Designing a minibinder against the fission yeast protein C9E9.15

A tryptophan sits in a loop near the end of the target, uncharacterized protein C9E9.15 from Schizosaccharomyces pombe. Together with the helix just before it and several other loops, it forms a site that mixes hydrophobic and polar surfaces.

The target sequence, which may be one domain of the protein: MLVLFGQPENWHEQDFRAVDDRVRGGSSISHLTEEKDSDGKSRAKFWGTLDTKTLGGAGFCSQATNIKDRTWNLKEFKGIELDIAKSDSYKYTFIIKDCHQDWETSDEKSSLSYEYDFTPIYSKEDQVVSIPFSEFKPTYRGRPVEGAPELDVSKITQFSIMIRSFFNSQSGDYELVLNSIRAIPKNVPFTTHKMSNEKQRLFDDYEKEIAGGSWCICQ

The starting design, a helical minibinder of 91 residues: PDLDNLNPEEFAEYIRQAAERVKSMTIEESGKLIEKVIPVAMKKGTFTREQADALAQLLKVFAQKHKGEPGAEEGLSIRLAQFKFLIMLLP

Structure prediction before any mutation:
Amino acid sequence: MLVLFGQPENWHEQDFRAVDDRVRGGSSISHLTEEKDSDGKSRAKFWGTLDTKTLGGAGFCSQATNIKDRTWNLKEFKGIELDIAKSDSYKYTFIIKDCHQDWETSDEKSSLSYEYDFTPIYSKEDQVVSIPFSEFKPTYRGRPVEGAPELDVSKITQFSIMIRSFFNSQSGDYELVLNSIRAIPKNVPFTTHKMSNEKQRLFDDYEKEIAGGSWCICQ
Amino acid sequence: PDLDNLNPEEFAEYIRQAAERVKSMTIEESGKLIEKVIPVAMKKGTFTREQADALAQLLKVFAQKHKGEPGAEEGLSIRLAQFKFLIMLLP
């Protein structure tokens, strides 16, 4: 495991900057603040307010890496691990930018991104989100794009964490506390979440009842 | 009411009553109600079949009420992921 940010090292707030929907006239606010856990270890709190009223159902806020001339070469790695100390129930997005961030820009404020959406469980205990690089999806202006180049993990230029409204699906005060962000070496298995066959069938039956079986259901 | 202090049967009844209330709510109000319920269930660390049936009904009513509204599909997918985790807590 390569530590990108956080434990066993300290988080440094100056390594991040807010990229909030104020750039589009919104009212959402993000912060990234360093705090200590009960053992005195550094952790980062991503928190603030996601507002959807100002932009009529839209909203986003994020903390992006802001380290001059910093790039990452993760060629020997296969994915990202988020070690989460505390979470609410909101849906978050982890974002990577590479050397292609200027791809097809007709607007200086927009760039190509590679995104992964995840919903951590409300928990007072640590949890791990493991993300293969192959699971990141190319997006432009918050929308999936076709014909985008493959993510070049040898020339990563930025990482970000974001919360967005998903068009009125969520809003309000949010908090996600991270112990670390790490890169997963190719020779390390991903953490898998296993459910018994019986419980999986039970969930599938409920899902069909709720959604009629034809809705696209996110994992 | 303090949802943390409800016994399992009282909590299931609260969830059933929430399903009735969603029928007259906006998508924002429905989402806030569900956000109130699901974290309580997760914090308790236990889950009963009665509560699962009640929560499934609440999510079904949400899906029916808000079908075709902007954000309804994404809101439902978030809640189904959370419901899947709660199913893992069943005995």

Every structure and binding effect here is computed, not measured. Each round makes substitutions in the current lead, the best binder so far.

Problem 1. Phe83Trp and Lys84Phe alter the binder's fourth helix. How does the design fare?

Solution. It scores far below the starting design. Phe83 lay against target Phe203, Tyr206 and Ile210, and Lys84 against target Met195 and Phe203. The variant cannot be placed reliably, so crowding by the larger rings is only a possible cause.

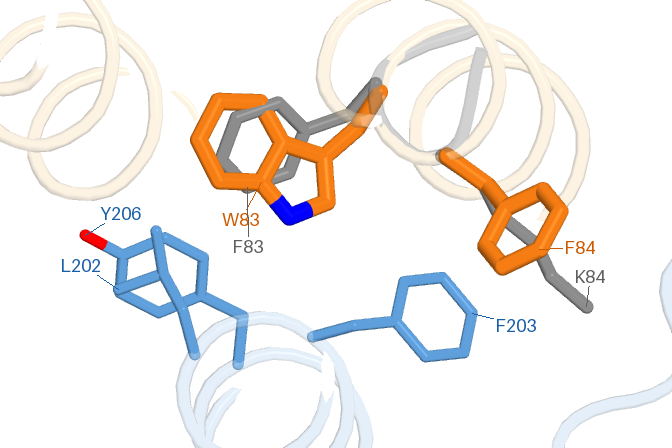
Phe83Trp and Lys84Phe near target Leu202, Phe203 and Tyr206, with old side chains gray, new ones orange and target residues blue. Here and below, any dashes link polar atoms that lie close in one sampled model; the text goes by what most predictions agree on, which may be fewer bonds.

Problem 2. What follows from Thr48Ser in a loop and Ile78Thr in helix 4?

Solution. The design ranks about level, and neither substitution is kept. Position 48 has no lasting partner either way. The smaller Thr78 leaves target Lys91 and only grazes target Asn187 as the binder shifts. New contacts elsewhere may compensate.

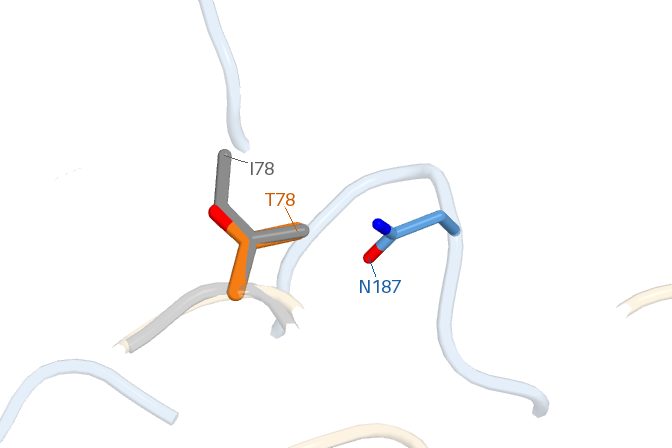
Ile78Thr with target Asn187.

Problem 3. How do Lys67Ile in a loop and Leu80Phe in helix 4 compare with the current lead?

Solution. The pair underperforms in silico. Ile67 retains target Trp215 and adds Ser214 and Cys218. Phe80 retains target Ile210 but trades Ile217 for Phe203, Glu207 and Ala211. The binder shifts, and the broader contacts do not explain the loss.

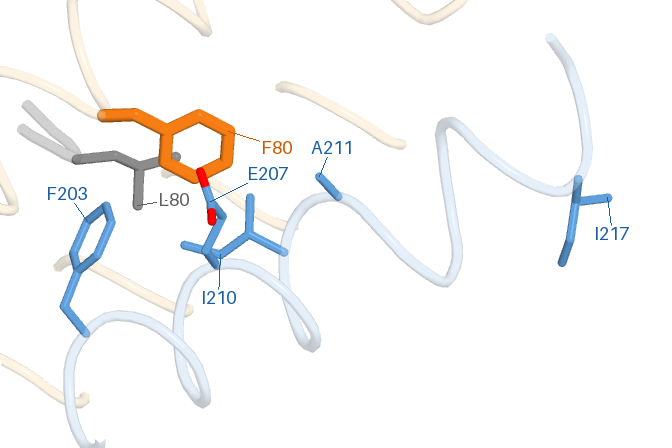
Leu80Phe among target Phe203, Glu207, Ile210, Ala211 and Ile217.

Problem 4. Ala63Ile in helix 3 comes with Ser77Phe and Ile78Leu in helix 4. What happens?

Solution. Predicted affinity is about unchanged, so the starting design stays. Ile63 settles against target Ile210 and Trp215, and the new phenylalanine reaches target Met1, Leu2, Phe77 and Ile217. In the shifted binder, however, Leu78 leaves target Lys91 and Leu80 leaves target Ile210, perhaps cancelling the added hydrophobic contact.

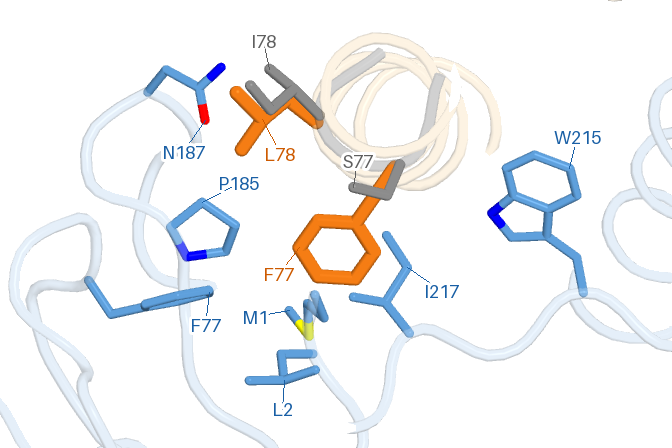
Ser77Phe and Ile78Leu with target Met1, Leu2, Phe77, Pro185, Asn187 and Ile217.

Problem 5. What is the effect of Ala63Thr in helix 3 with Leu76Tyr in helix 4?

Solution. The predicted loss is large, and no dependable binding arrangement emerges. Leu76 rested on target Ile210 and Trp215, which Ala63 only brushed. Tyrosine may be too bulky there, although the threonine could also contribute.

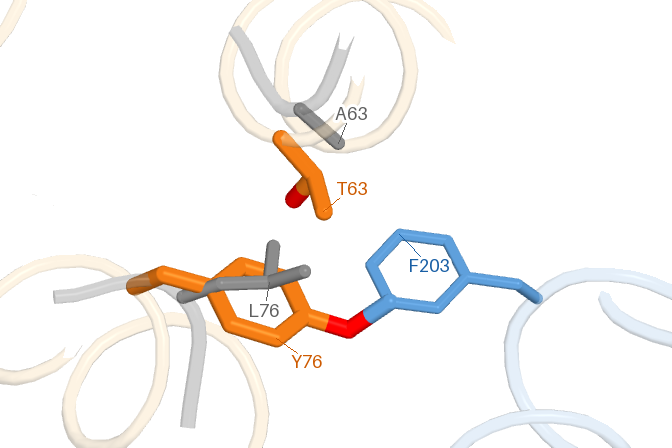
Leu76Tyr and Ala63Thr with target Phe203.

Problem 6. Lys43Trp and Glu74Trp put tryptophans on helices 2 and 4. Where does this design rank?

Solution. It ranks worse than the current lead. Trp43 keeps target Tyr122 and adds target Lys86, while Trp74 lies against target Lys91 and Phe166, where glutamate made little contact. These contacts leave the result unexplained.

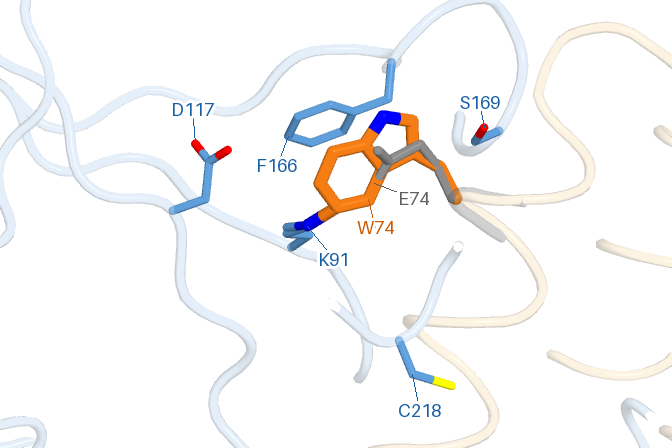
Glu74Trp with target Lys91, Phe166 and Ser169.

Problem 7. What comes of Asp53Tyr and Ala56Met in helix 3, with Pro70Val in a loop?

Solution. The variant scores about the same and is set aside. Met56 extends to target Glu209, and Val70 meets target Phe167 as proline did. Tyr53 leans on target Tyr206, but the hydrogen bonds to that residue from binder Asp53 and Arg49 disappear. New salt bridges to target Glu198 and Glu209 may balance this.

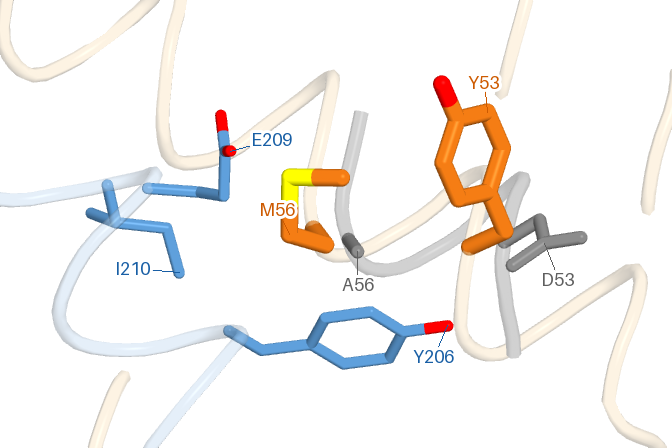
Ala56Met and Asp53Tyr beside target Tyr206, Glu209 and Ile210.

Problem 8. How does the binder respond to Arg79Leu in helix 4 and Leu90Trp in its tail?

Solution. Predicted affinity is lower. Neither residue at position 79 holds a target contact. Trp90 keeps the backbone hydrogen bond to target Lys199 and reaches Leu202, but the binder moves and its Arg49 loses the bond to target Tyr206, which may outweigh the addition.

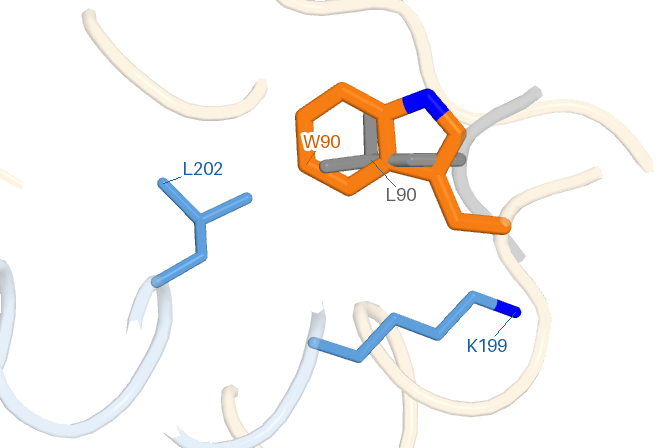
Leu90Trp with target Lys199 and Leu202.

Problem 9. Glu73Arg, Lys84Arg and Phe85Asn all fall in helix 4. What do they do together?

Solution. They bring a large predicted gain, making this the current lead. Arg73 stays on target Trp215. Arg84 preserves contact with target Met195 and Phe203 and adds a hydrogen bond to Gln200. Asn85 still meets target Ile121 and now bonds to the backbone of Thr119. Adding polar bonds without giving up packing plausibly helps, but no substitution can be credited alone.

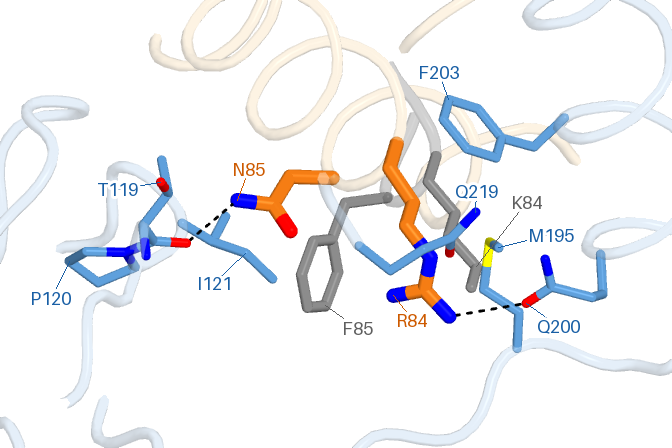
Lys84Arg and Phe85Asn with target Thr119, Ile121, Met195, Gln200 and Phe203.

Problem 10. What results from Lys67Tyr in a loop and Met88Glu in helix 4?

Solution. The design scores below the current lead. Tyr67 simply takes over the contact with target Trp215. Glu88 keeps target Met195 and Lys199 but loses Ile121, and binder Asn85 loses its bond to target Thr119. A carboxylate may suit this hydrophobic spot poorly.

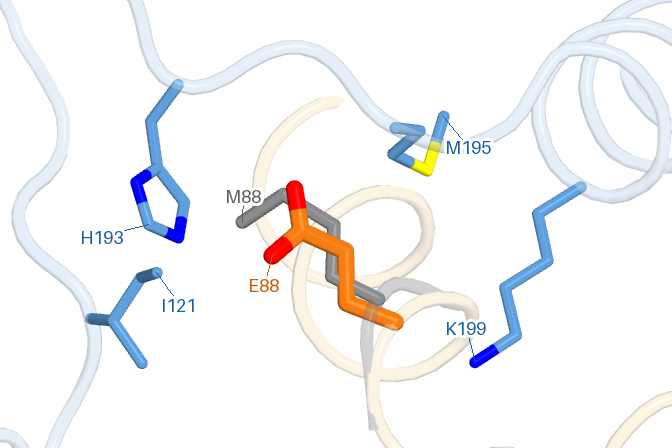
Met88Glu with target Ile121, His193, Met195 and Lys199.

Problem 11. Helix 2 receives Ile27Lys, Glu28Asp and Pro39Lys. How does it compare?

Solution. The variant outperforms the current lead in silico and replaces it. The old residues at most grazed the target. Now Asp28 hydrogen-bonds to target Asn168, and Lys39 both bonds to and lies against target Tyr90, while Lys27 skims target Phe167 and Asn168. Well-placed polar groups appear to suit these loops.

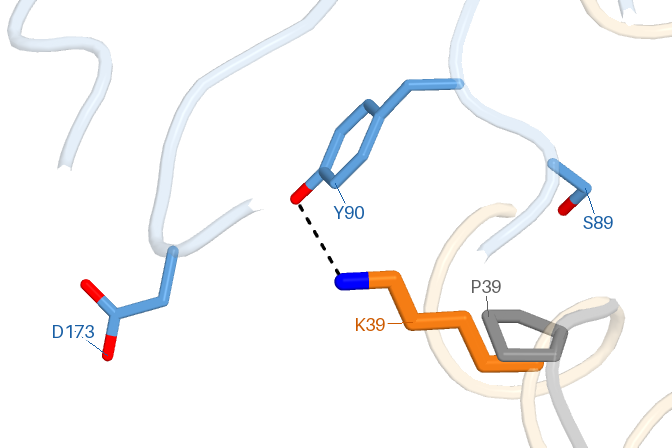
Pro39Lys with target Ser89, Tyr90 and Asp173.

Problem 12. What about Ile15Met in helix 1 and Glu35Gln in helix 2?

Solution. Predicted affinity is higher, and both carry forward. Position 15 has no stable target contact before or after. Where glutamate made only glancing contact, Gln35 rests on target Tyr90 and bonds to the backbone of Ser171, perhaps helped by its neutral amide. Binder Lys27 also gains a bond to the backbone of target Phe167.

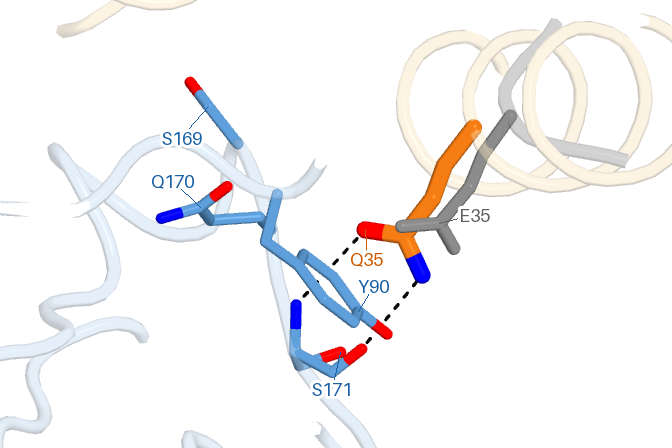
Glu35Gln with target Tyr90, Ser169, Gln170 and Ser171.

Problem 13. The loop substitutions Thr26Ser and Lys67Pro accompany Gln35Glu in helix 2. What is the outcome?

Solution. This round gives a predicted loss. Position 26 remains without a partner. Glu35 keeps the bond to target Ser171 but leaves target Tyr90, consistent with round 12. Pro67 loses lysine's bond to target Ser214 and most of its contact with Trp215, so either change could matter.

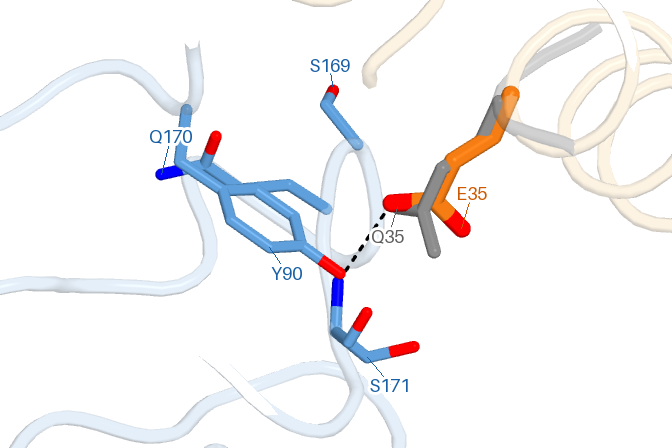
Gln35Glu with target Tyr90, Ser169, Gln170 and Ser171.

Problem 14. Gln35Ser and Ile87Val shorten side chains on helices 2 and 4. How do they score?

Solution. They score below the current lead. Ser35 seems too short to reach target Tyr90 and Ser171, and binder Lys39 also loses its bond to that tyrosine. Val87 keeps target Met195 and Lys199 but exchanges Tyr206 for Phe203.

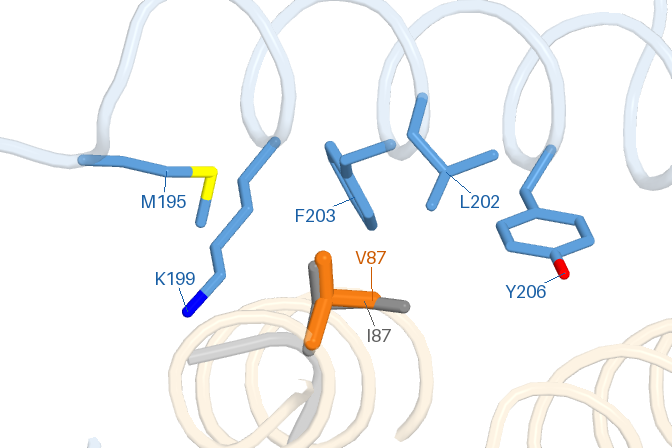
Ile87Val with target Met195, Lys199, Phe203 and Tyr206.

Problem 15. Met42Phe and Arg79Tyr add aromatic rings to helices 2 and 4. What follows?

Solution. The design ranks slightly better and becomes the current lead. Phe42 meets target Ser89 and Tyr122 as methionine did, and Tyr79 keeps the bond that arginine had by now formed to the backbone of target Ser169. Binder Ile87 gains target Phe203, while Gln35 loses its bond to target Ser171. The contacts offer no clear cause.

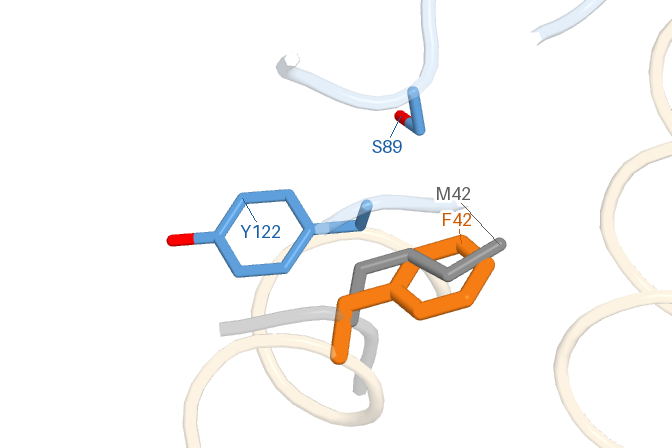
Met42Phe beside target Ser89 and Tyr122.

Problem 16. How do Phe42Glu in helix 2 and Ala81Gln in helix 4 fare?

Solution. There is a slight predicted gain, and both are kept. Glu42 stays against target Tyr122 and hydrogen-bonds to target Ser89, which also gains a bond from binder Gln82. Gln81 touches target Thr119 as alanine did. The bonds to the serine may account for the small difference.

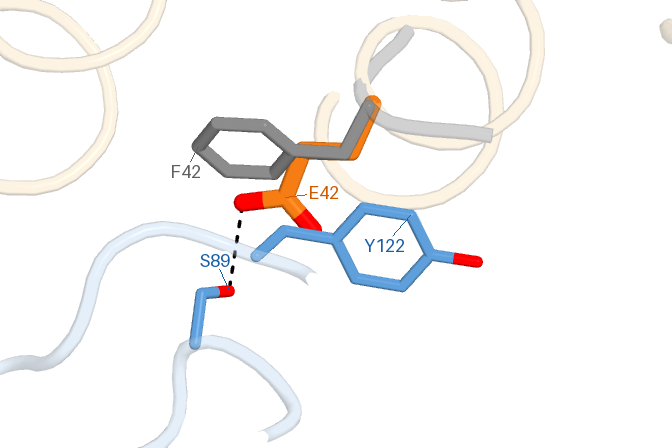
Phe42Glu beside target Ser89 and Tyr122.

Problem 17. What do Lys60Asn in helix 3 and Ser77Phe in helix 4 do to the ranking?

Solution. It hardly moves, and the current lead stands. The shorter Asn60 largely withdraws from target Glu209 and Ile210. Binder Phe77 only brushes target Ala211, Trp215 and Gln219, where serine brushed target Lys91. As in round 4, a design with this ring shows no net benefit.

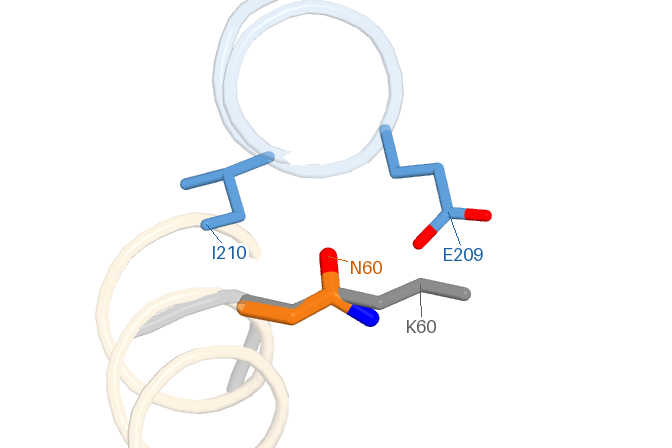
Lys60Asn with target Glu209 and Ile210.

Problem 18. Gly71Asn in a loop is paired with Gln81Leu in helix 4. What happens?

Solution. The variant underperforms in silico. Asn71 draws closer to target Phe167, and Leu81 adds target Ile217 and Gln219 to Thr119, but binder Ala63 leaves target Trp215. The loop may need glycine's flexibility, though this round does not isolate that effect.

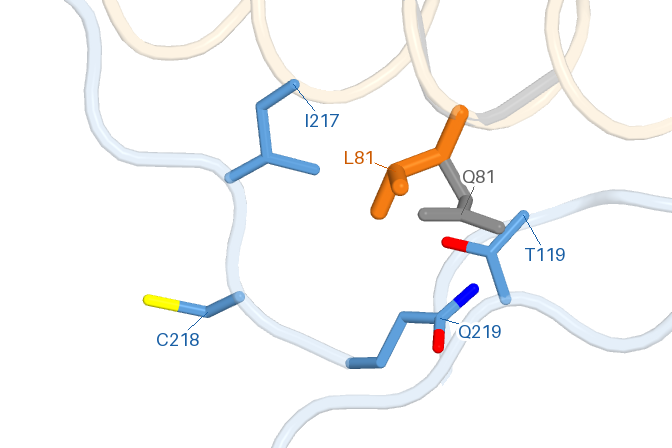
Gln81Leu with target Thr119, Ile217, Cys218 and Gln219.

Problem 19. Where do Lys27Ile and Glu42Phe, both in helix 2, leave the design?

Solution. It ranks far worse than the current lead. Ile27 loses lysine's bond to the backbone of target Phe167. Phe42 still touches target Ser89 and Tyr122, but the bonds to that serine gained in round 16 vanish. Since Phe42 was acceptable in round 15, the loss may owe more to Lys27Ile or to the combination.

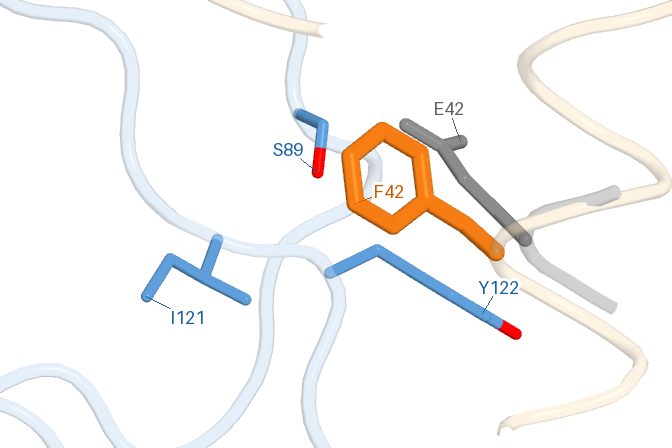
Glu42Phe with target Ser89, Ile121 and Tyr122.

The best design overall comes from round 16. It ranks far better than the start, has a confidently predicted interface, and carries Ile15Met, Ile27Lys, Glu28Asp, Glu35Gln, Pro39Lys, Met42Glu, Glu73Arg, Arg79Tyr, Ala81Gln, Lys84Arg and Phe85Asn.

Its sequence: PDLDNLNPEEFAEYMRQAAERVKSMTKDESGKLIQKVIKVAEKKGTFTREQADALAQLLKVFAQKHKGEPGAREGLSIYLQQFRNLIMLLP

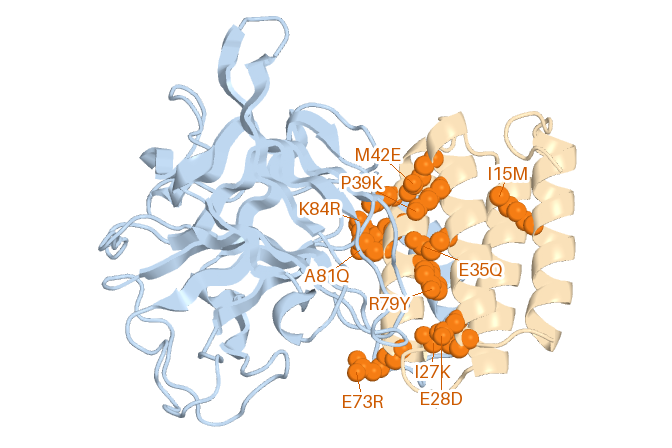
The final complex, with the target pale blue, the binder pale orange and side chains that differ from the start as orange spheres.

The predictions favor a hydrophobic center of moderate bulk. Binder Leu59, Leu76, Leu80, Phe83 and Ile87 cover target Phe203, Tyr206, Ile210, Trp215 and Ile217, while Met88 spans target Ile121 and Met195. Beside this center, binder Arg49 and Asp53 hydrogen-bond to target Tyr206, Arg84 combines packing with a bond to target Gln200, and the small, polar Asn85 meets target Ile121.

Along the target's loops, they favor hydrogen-bonding side chains: binder Lys27 for the backbone of target Phe167, Asp28 for target Asn168, Lys39 for target Tyr90, and Glu42 and Gln82 for target Ser89. Designs with glutamine at binder position 35 rank above comparable ones with glutamate or serine.

Because substitutions came in groups, the cautions are tentative. The predictions favor keeping binder Lys67 and avoiding larger aromatic side chains at 76, 80 and 83, a charge at 88, and hydrophobic replacements for the polar pair at 27 and 42.